Researcher: The target is a DUF4326 domain-containing protein.

Target sequence: MDKFREKKTPIVNVKVANIRPNYDNLKEWIKDPNNVYIGRRGVVFVTEINPETGMIGKKRFPAYDSIWANPFKIGKDGDREEVLRKYKEYITIRLDREPQLLKELAKLKGKNLGCWCYPDPCHGDILKEIMITKL

Starting nanobody, numbered sequentially along the chain: QVQLVETGGGLVQPGGSLRLSCTASGFSVSILSSTWYRQAPGKQRELVAVITSNGDITNYTDSVRGRFTISRDNTKNMVYLQMNSLKPEDTAVYYCNVLWSSSWGQGTQVTVSS

Modeller: All structures and binding outcomes here are computed predictions, not measurements.

Researcher: What happens to binding when the nanobody carries p.Leu32Ala?

Modeller: It probably deteriorates sharply. The binder's Leu32, in CDR1, lies against the target's Asp125, Ile126 and Glu129, and with alanine no reliable complex emerges. A methyl group presumably cannot fill the space leucine occupies. The starting design remains the incumbent, the best so far.

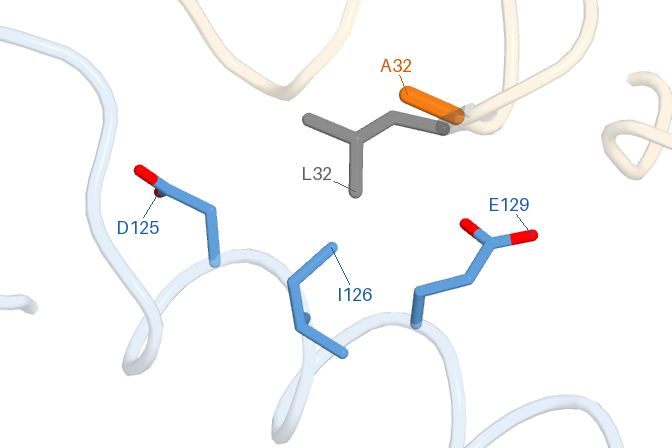
p.Leu32Ala overlaid on the earlier pose near Asp125, Ile126 and Glu129, with the old side chain gray, the new one orange and target residues blue. Only one of the repeated predictions is pictured each time, with dashes for its possible hydrogen bonds; the text counts only contacts that most of the models share.

Researcher: How would you describe the impact of p.Phe27Thr, p.Val50Leu and p.Ile57Leu together?

Modeller: Strongly negative, most likely, so the incumbent stays. Phe27 in CDR1 rests on the target's Leu84. In CDR2, Val50 meets the target's Met1 and Phe4, while Ile57 grazes Phe4 and Ile132. The new design cannot be placed with confidence. Losing the aromatic ring may matter, but no substitution can be blamed individually.

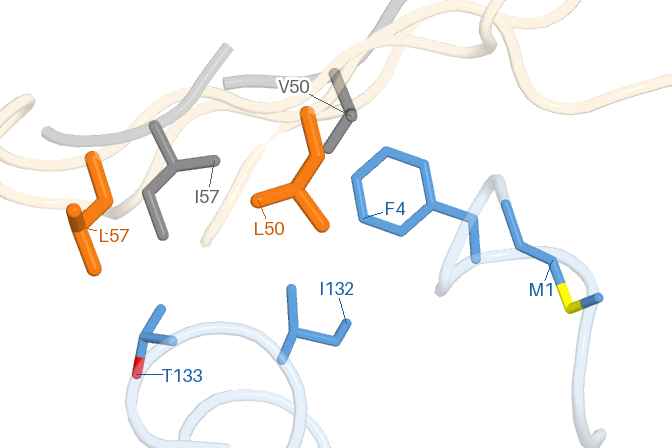
p.Val50Leu and p.Ile57Leu with the target's Met1, Phe4, Ile132 and Thr133.

Researcher: What is the consequence of p.Phe27Trp?

Modeller: Improvement, by prediction. Tryptophan keeps the contact with the target's Leu84 and also reaches Pro121, plausibly because its larger ring spans both nonpolar side chains. The binder's Ser30 gains a backbone hydrogen bond to Lys88 and its Thr52 meets Phe4, though Val50 leaves Met1. This design becomes the incumbent.

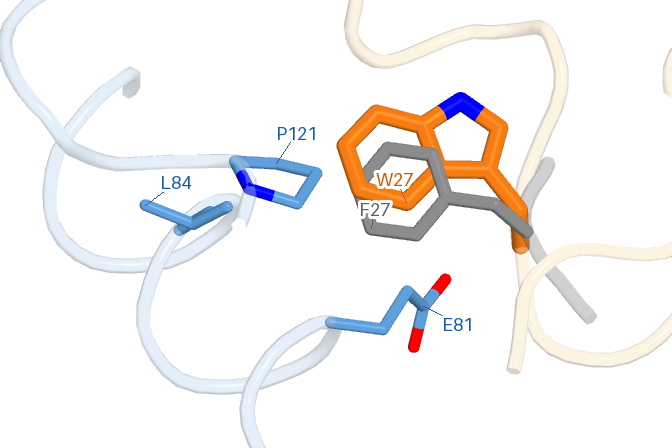
p.Phe27Trp with the target's Glu81, Leu84 and Pro121.

Researcher: How would binding shift with p.Trp27Phe, p.Ser28Ile and p.Ser30Trp?

Modeller: It would likely weaken, so Trp27 stays and the others are dropped. Phe27 touches the target's Pro121 but not Leu84, and Ile28 meets Glu81 as serine does. Trp30 lies against Glu81 and Arg85 and hydrogen bonds to Glu81, but the backbone bonds from binder residues 30 and 31 to Lys88 disappear. The added bulk may displace CDR1.

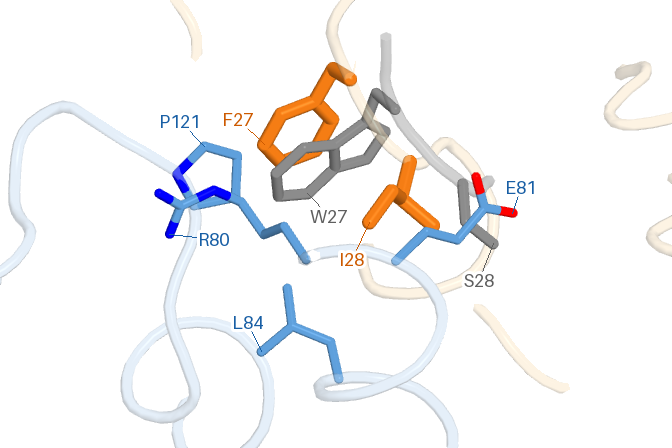
p.Trp27Phe and p.Ser28Ile, with the old binder overlaid on the new pose, near the target's Arg80, Glu81, Leu84 and Pro121.

Researcher: Characterise the outcome of p.Trp100Asp.

Modeller: Severely impaired binding is predicted, and the incumbent holds. Trp100 in CDR3 leans on the target's Lys7, Lys128 and Ile132, whereas the aspartate design finds no dependable pose. In this background, a small carboxylate apparently cannot replace the ring's broad contact with isoleucine and the lysine stems.

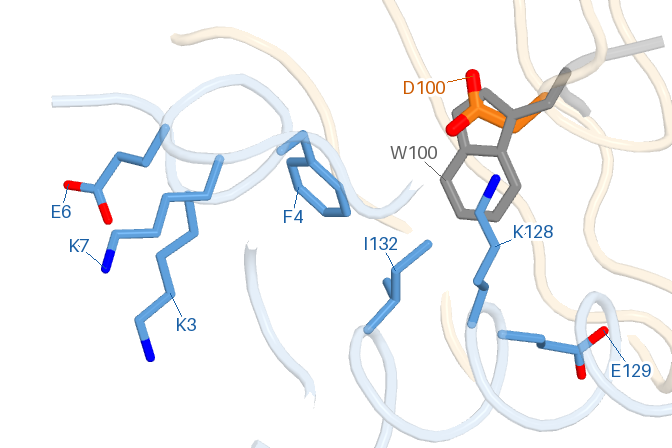
p.Trp100Asp with target residues including Lys7, Lys128 and Ile132.

Researcher: What about p.Ser34Met, p.Trp100Asp and p.Ser102Asn together? Worth it?

Modeller: Probably, yes. A gain in binding is predicted, and all three enter the incumbent. The pose shifts, and Asp100 forms a salt bridge with the target's Arg5, touches Lys8 and Thr9, and hydrogen bonds to the Thr9 backbone. Asn102 in CDR3 makes a backbone hydrogen bond to Tyr118, where serine has no lasting contact. Position 34 in CDR1 has none before or after.

The binder's Ser30 trades Lys88 for Glu81, Ile31 moves onto Leu84 and Arg85, and Trp27 leaves Leu84. Since aspartate alone fares badly, it seems to need one or both companion substitutions.

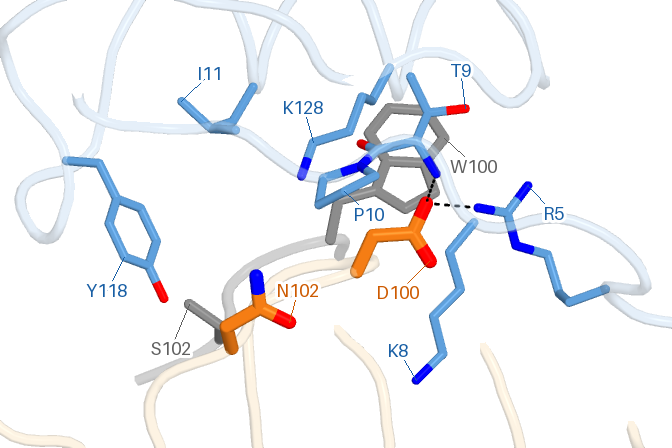
p.Trp100Asp and p.Ser102Asn, with the old binder overlaid on the new pose, near the target's Arg5, Lys8, Thr9 and Tyr118.

Researcher: What happens if that design takes p.Asp100Trp?

Modeller: Binding probably deteriorates, so Asp100 stays. Tryptophan contacts the target's Lys8, Thr9, Lys128 and Ile132, but loses the Arg5 salt bridge and the Thr9 hydrogen bond. The binder's Asp62 is no longer close to the target's like-charged Asp2, yet that does not compensate. With Met34 and Asn102 present, polar pairing seems worth more here than bulk.

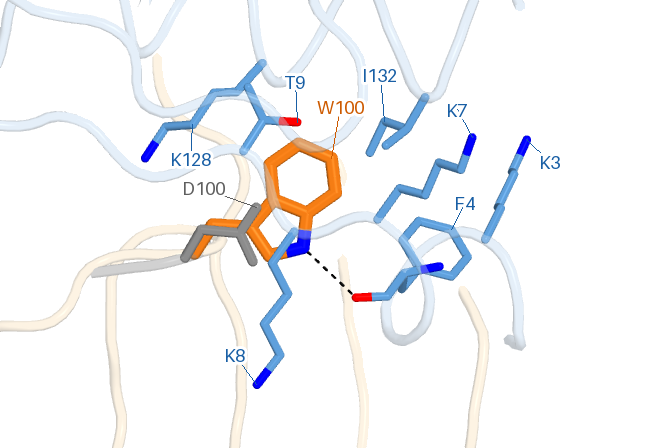
p.Asp100Trp with target residues including Lys8, Thr9, Lys128 and Ile132.

Researcher: How would you describe the impact of p.Ser53Arg?

Modeller: Very negative, most likely, and serine is retained. Ser53 in CDR2 hydrogen bonds to the target's Lys88 and Glu129, engaging the glutamate through its backbone too. Arginine yields no trustworthy pose. Although it could in principle pair with Glu129, it is probably too long and brings positive charge near Lys88.

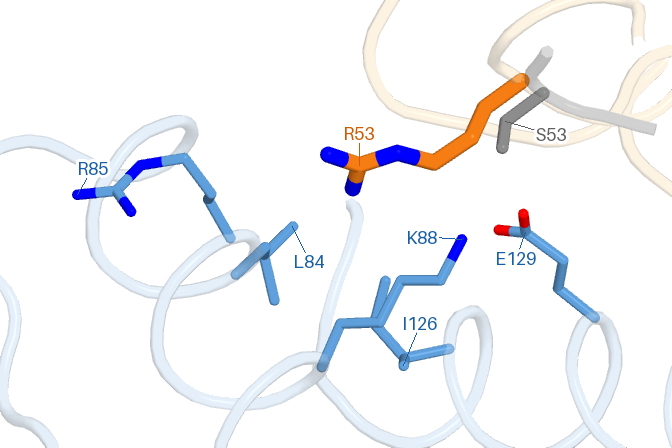
p.Ser53Arg with target residues including Arg85, Lys88 and Glu129.

Researcher: Give me a word for p.Ile31Leu, p.Leu32Ala and p.Asp100Phe combined.

Modeller: Decline, predicted to be steep, so none is kept. In the incumbent, Ile31 sits against the target's Leu84, Arg85 and Ile126, Leu32 against Pro121 and Asp125, and Asp100 by Arg5 and Thr9. With all three replaced, the binder's placement is uncertain. Ala32 is a suspect, given its earlier result, but the effects cannot be separated.

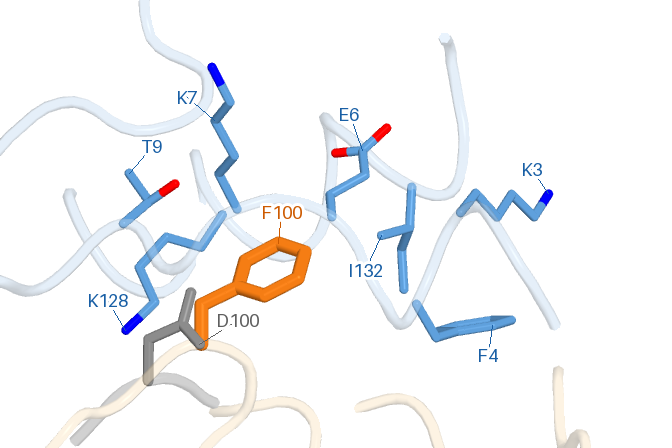
p.Asp100Phe with target residues including Phe4, Thr9, Lys128 and Ile132.

Researcher: How would binding shift with p.Asp100Asn?

Modeller: It would likely weaken greatly, and the incumbent stands. Asparagine only brushes the target's Thr9 and Lys128, losing both the salt bridge and the backbone hydrogen bond. The binder's Asn102 settles against Tyr118, without rescuing the design. Because the amide is nearly aspartate's size, the negative charge appears to matter in this basic patch.

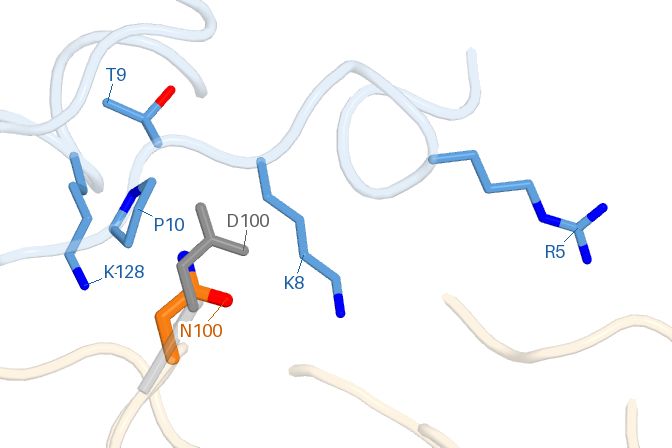
p.Asp100Asn with the target's Arg5, Lys8, Thr9, Pro10 and Lys128.

Researcher: Characterise the outcome of p.Ile31Phe.

Modeller: Essentially unchanged binding is expected, so Ile31 stays. The ring keeps the target's Arg85 and exchanges Leu84 and Ile126 for Glu81. The binder's Gln1 gains contacts with Pro119 and Asp120, and Trp27 reaches Arg80, but Ser33 loses its backbone bond to Glu129. The gains and losses may cancel.

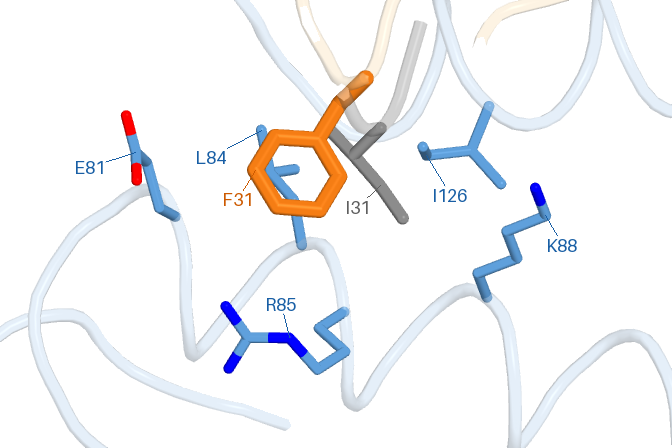
p.Ile31Phe with the target's Glu81, Leu84, Arg85, Lys88 and Ile126.

Researcher: Is p.Leu32Trp worth it?

Modeller: Probably not; binding is predicted to fall heavily, and leucine remains. Leu32 nestles against the target's Pro121 and Asp125, while tryptophan gives no convincing complex. Taken with the alanine result, this suggests a snug site that needs filling but has no room for a double ring.

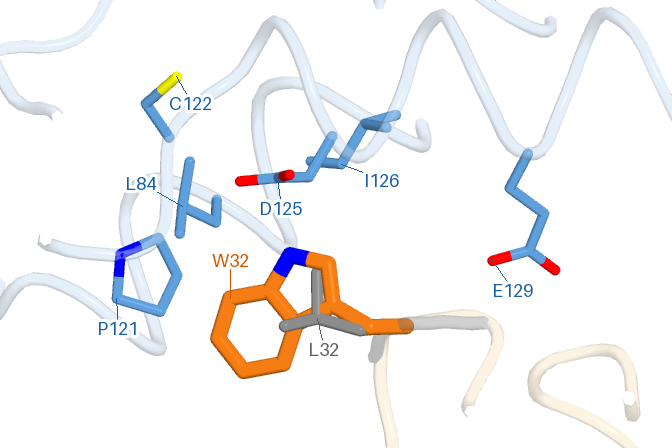
p.Leu32Trp with target residues including Pro121, Asp125, Ile126 and Glu129.

Researcher: What happens with p.Asp100Phe by itself?

Modeller: Binding probably deteriorates markedly, leaving the incumbent in place. Phenylalanine turns to the target's Phe4, Lys128 and Ile132, abandoning aspartate's polar links to Arg5 and Thr9. The binder's Ser33 also loses its backbone bond to Glu129, and Ile57 leaves Thr133. Again, hydrophobic contact seems a poor replacement for the carboxylate in this pose.

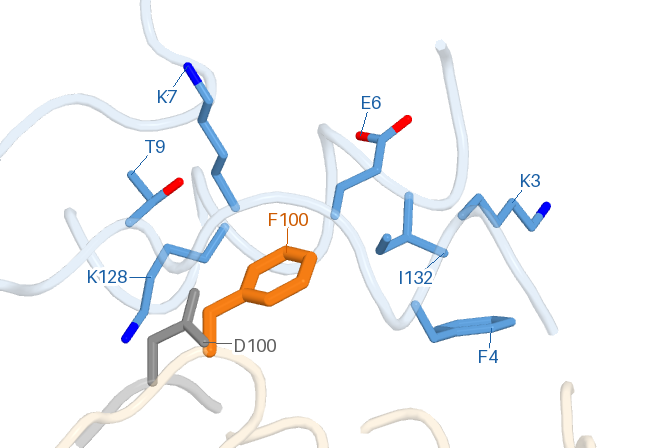
p.Asp100Phe with target residues including Phe4, Thr9, Lys128 and Ile132.

Researcher: How would you describe the impact of p.Ser28Thr?

Modeller: Negative, most likely, so serine stays. Ser28 in CDR1 only skims the target's Glu81, and threonine, with its extra methyl, makes fuller contact. The contacts do not explain the decline.

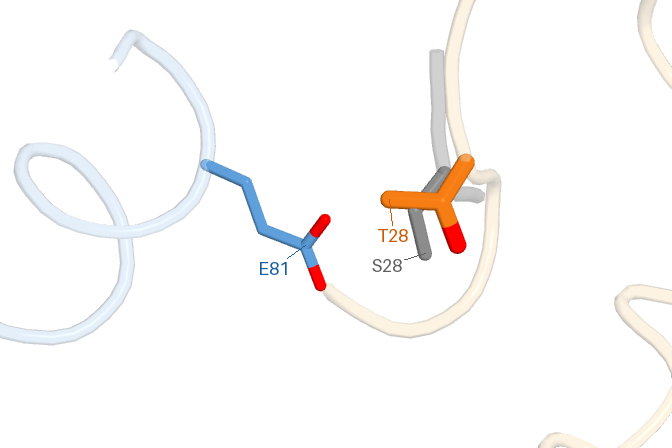
p.Ser28Thr with the target's Glu81.

Researcher: And a word for p.Ser33Thr?

Modeller: Improvement, as modelled, making this the incumbent. Thr33 in CDR1 keeps serine's side-chain and backbone hydrogen bonds to the target's Glu129. The binder's Gln1 gains contact with Pro119 and a backbone bond to Asp120, and Trp27 reaches Arg80. The Phe31 design shows those same gains but loses a bond to Glu129, so the advantage may lie in having both. Threonine's branching might steady the loop.

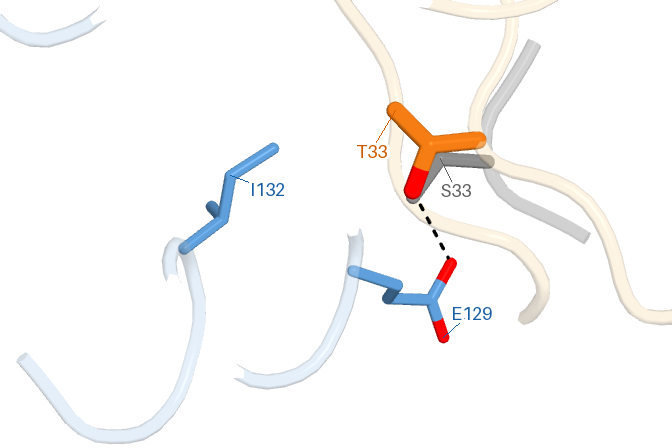
p.Ser33Thr with the target's Glu129 and Ile132.

Researcher: How would binding shift with p.Ile31Leu, p.Thr33His and p.Val50Pro?

Modeller: It would likely weaken a great deal, so none is adopted. Leu31 keeps the target's Leu84 and Arg85 but loses Ile126. His33 touches Ile132 and still hydrogen bonds to Glu129, though no longer through its backbone. Pro50 loses valine's contact with Phe4 and may distort its strand. The binder's Ser30, Leu47 and Ile57 also lose Arg85, Phe4 and Ile132 respectively, so the damage is widespread and hard to assign.

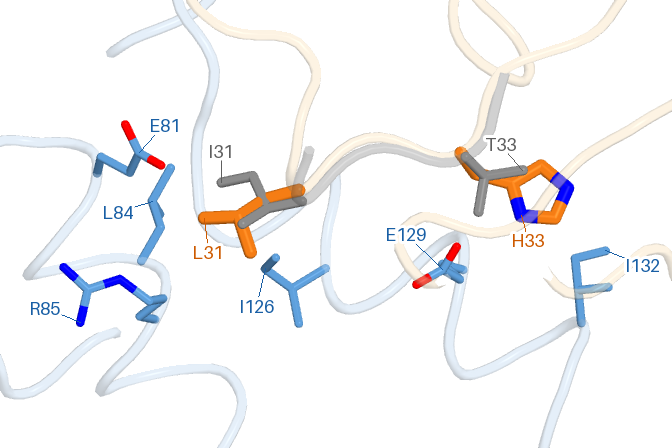
p.Ile31Leu and p.Thr33His with target residues including Leu84, Arg85, Ile126, Glu129 and Ile132.

Researcher: What about p.Ser30Ile, p.Ile31Pro and p.Asp100Tyr? Worth it?

Modeller: Probably not; a large fall in binding is predicted, with no credible pose, and the incumbent stays. Isoleucine lacks the hydroxyl with which Ser30 bonds to the target's Glu81 and Arg85. Proline constrains the backbone where Ile31 meets Leu84, Arg85 and Ile126. Tyrosine removes the carboxylate beside Lys8 and Thr9. Any of these could contribute.

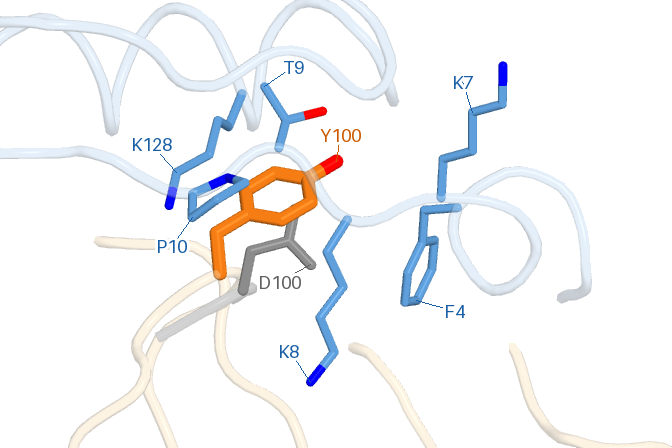
p.Asp100Tyr overlaid on the earlier pose, near target residues including Lys8, Thr9 and Lys128.

Researcher: Which design is best overall?

Modeller: The one carrying p.Phe27Trp, p.Ser33Thr, p.Ser34Met, p.Trp100Asp and p.Ser102Asn. It is predicted to bind far better than the starting nanobody, with a confidently modelled interface.

Its sequence: QVQLVETGGGLVQPGGSLRLSCTASGWSVSILTMTWYRQAPGKQRELVAVITSNGDITNYTDSVRGRFTISRDNTKNMVYLQMNSLKPEDTAVYYCNVLDSNSWGQGTQVTVSS

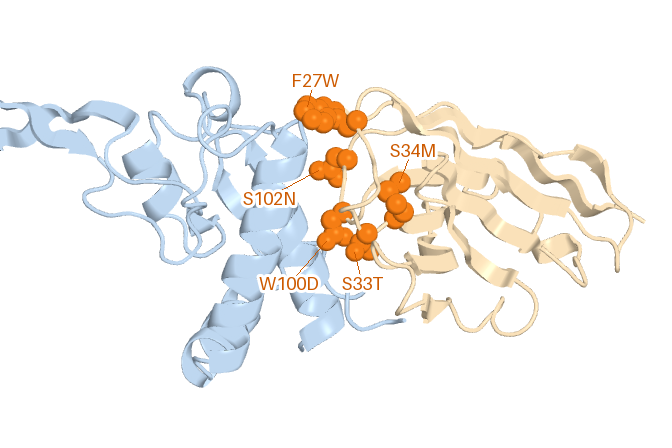
The whole final complex, with the target pale blue, the binder pale orange and side chains that differ from the start as orange spheres.

Researcher: What does this target want from a binder?

Modeller: The predictions favor a closely fitted CDR1. That means tryptophan at 27 against the target's Arg80, Asp120 and Pro121, a hydrophobic residue at 31 by Leu84, Arg85 and Ile126, and leucine at 32 beside Pro121 and Asp125. They also favor small hydroxyl side chains on the binder: Ser30 for Glu81 and Arg85, Thr33 for Glu129, and Ser53 for Lys88 and Glu129. Its Leu47 and Val50 cover the target's Phe4, and Ile57 meets Ile132 and Thr133.

At binder position 100, aspartate is preferred beside the target's Lys8 and Thr9, provided Met34 and Asn102 accompany it, although the Arg5 salt bridge does not persist in the final model. In that setting, the predictions argue against an amide or aromatic residue there. They also discourage shrinking or enlarging Leu32, arginine at 53 and threonine at 28.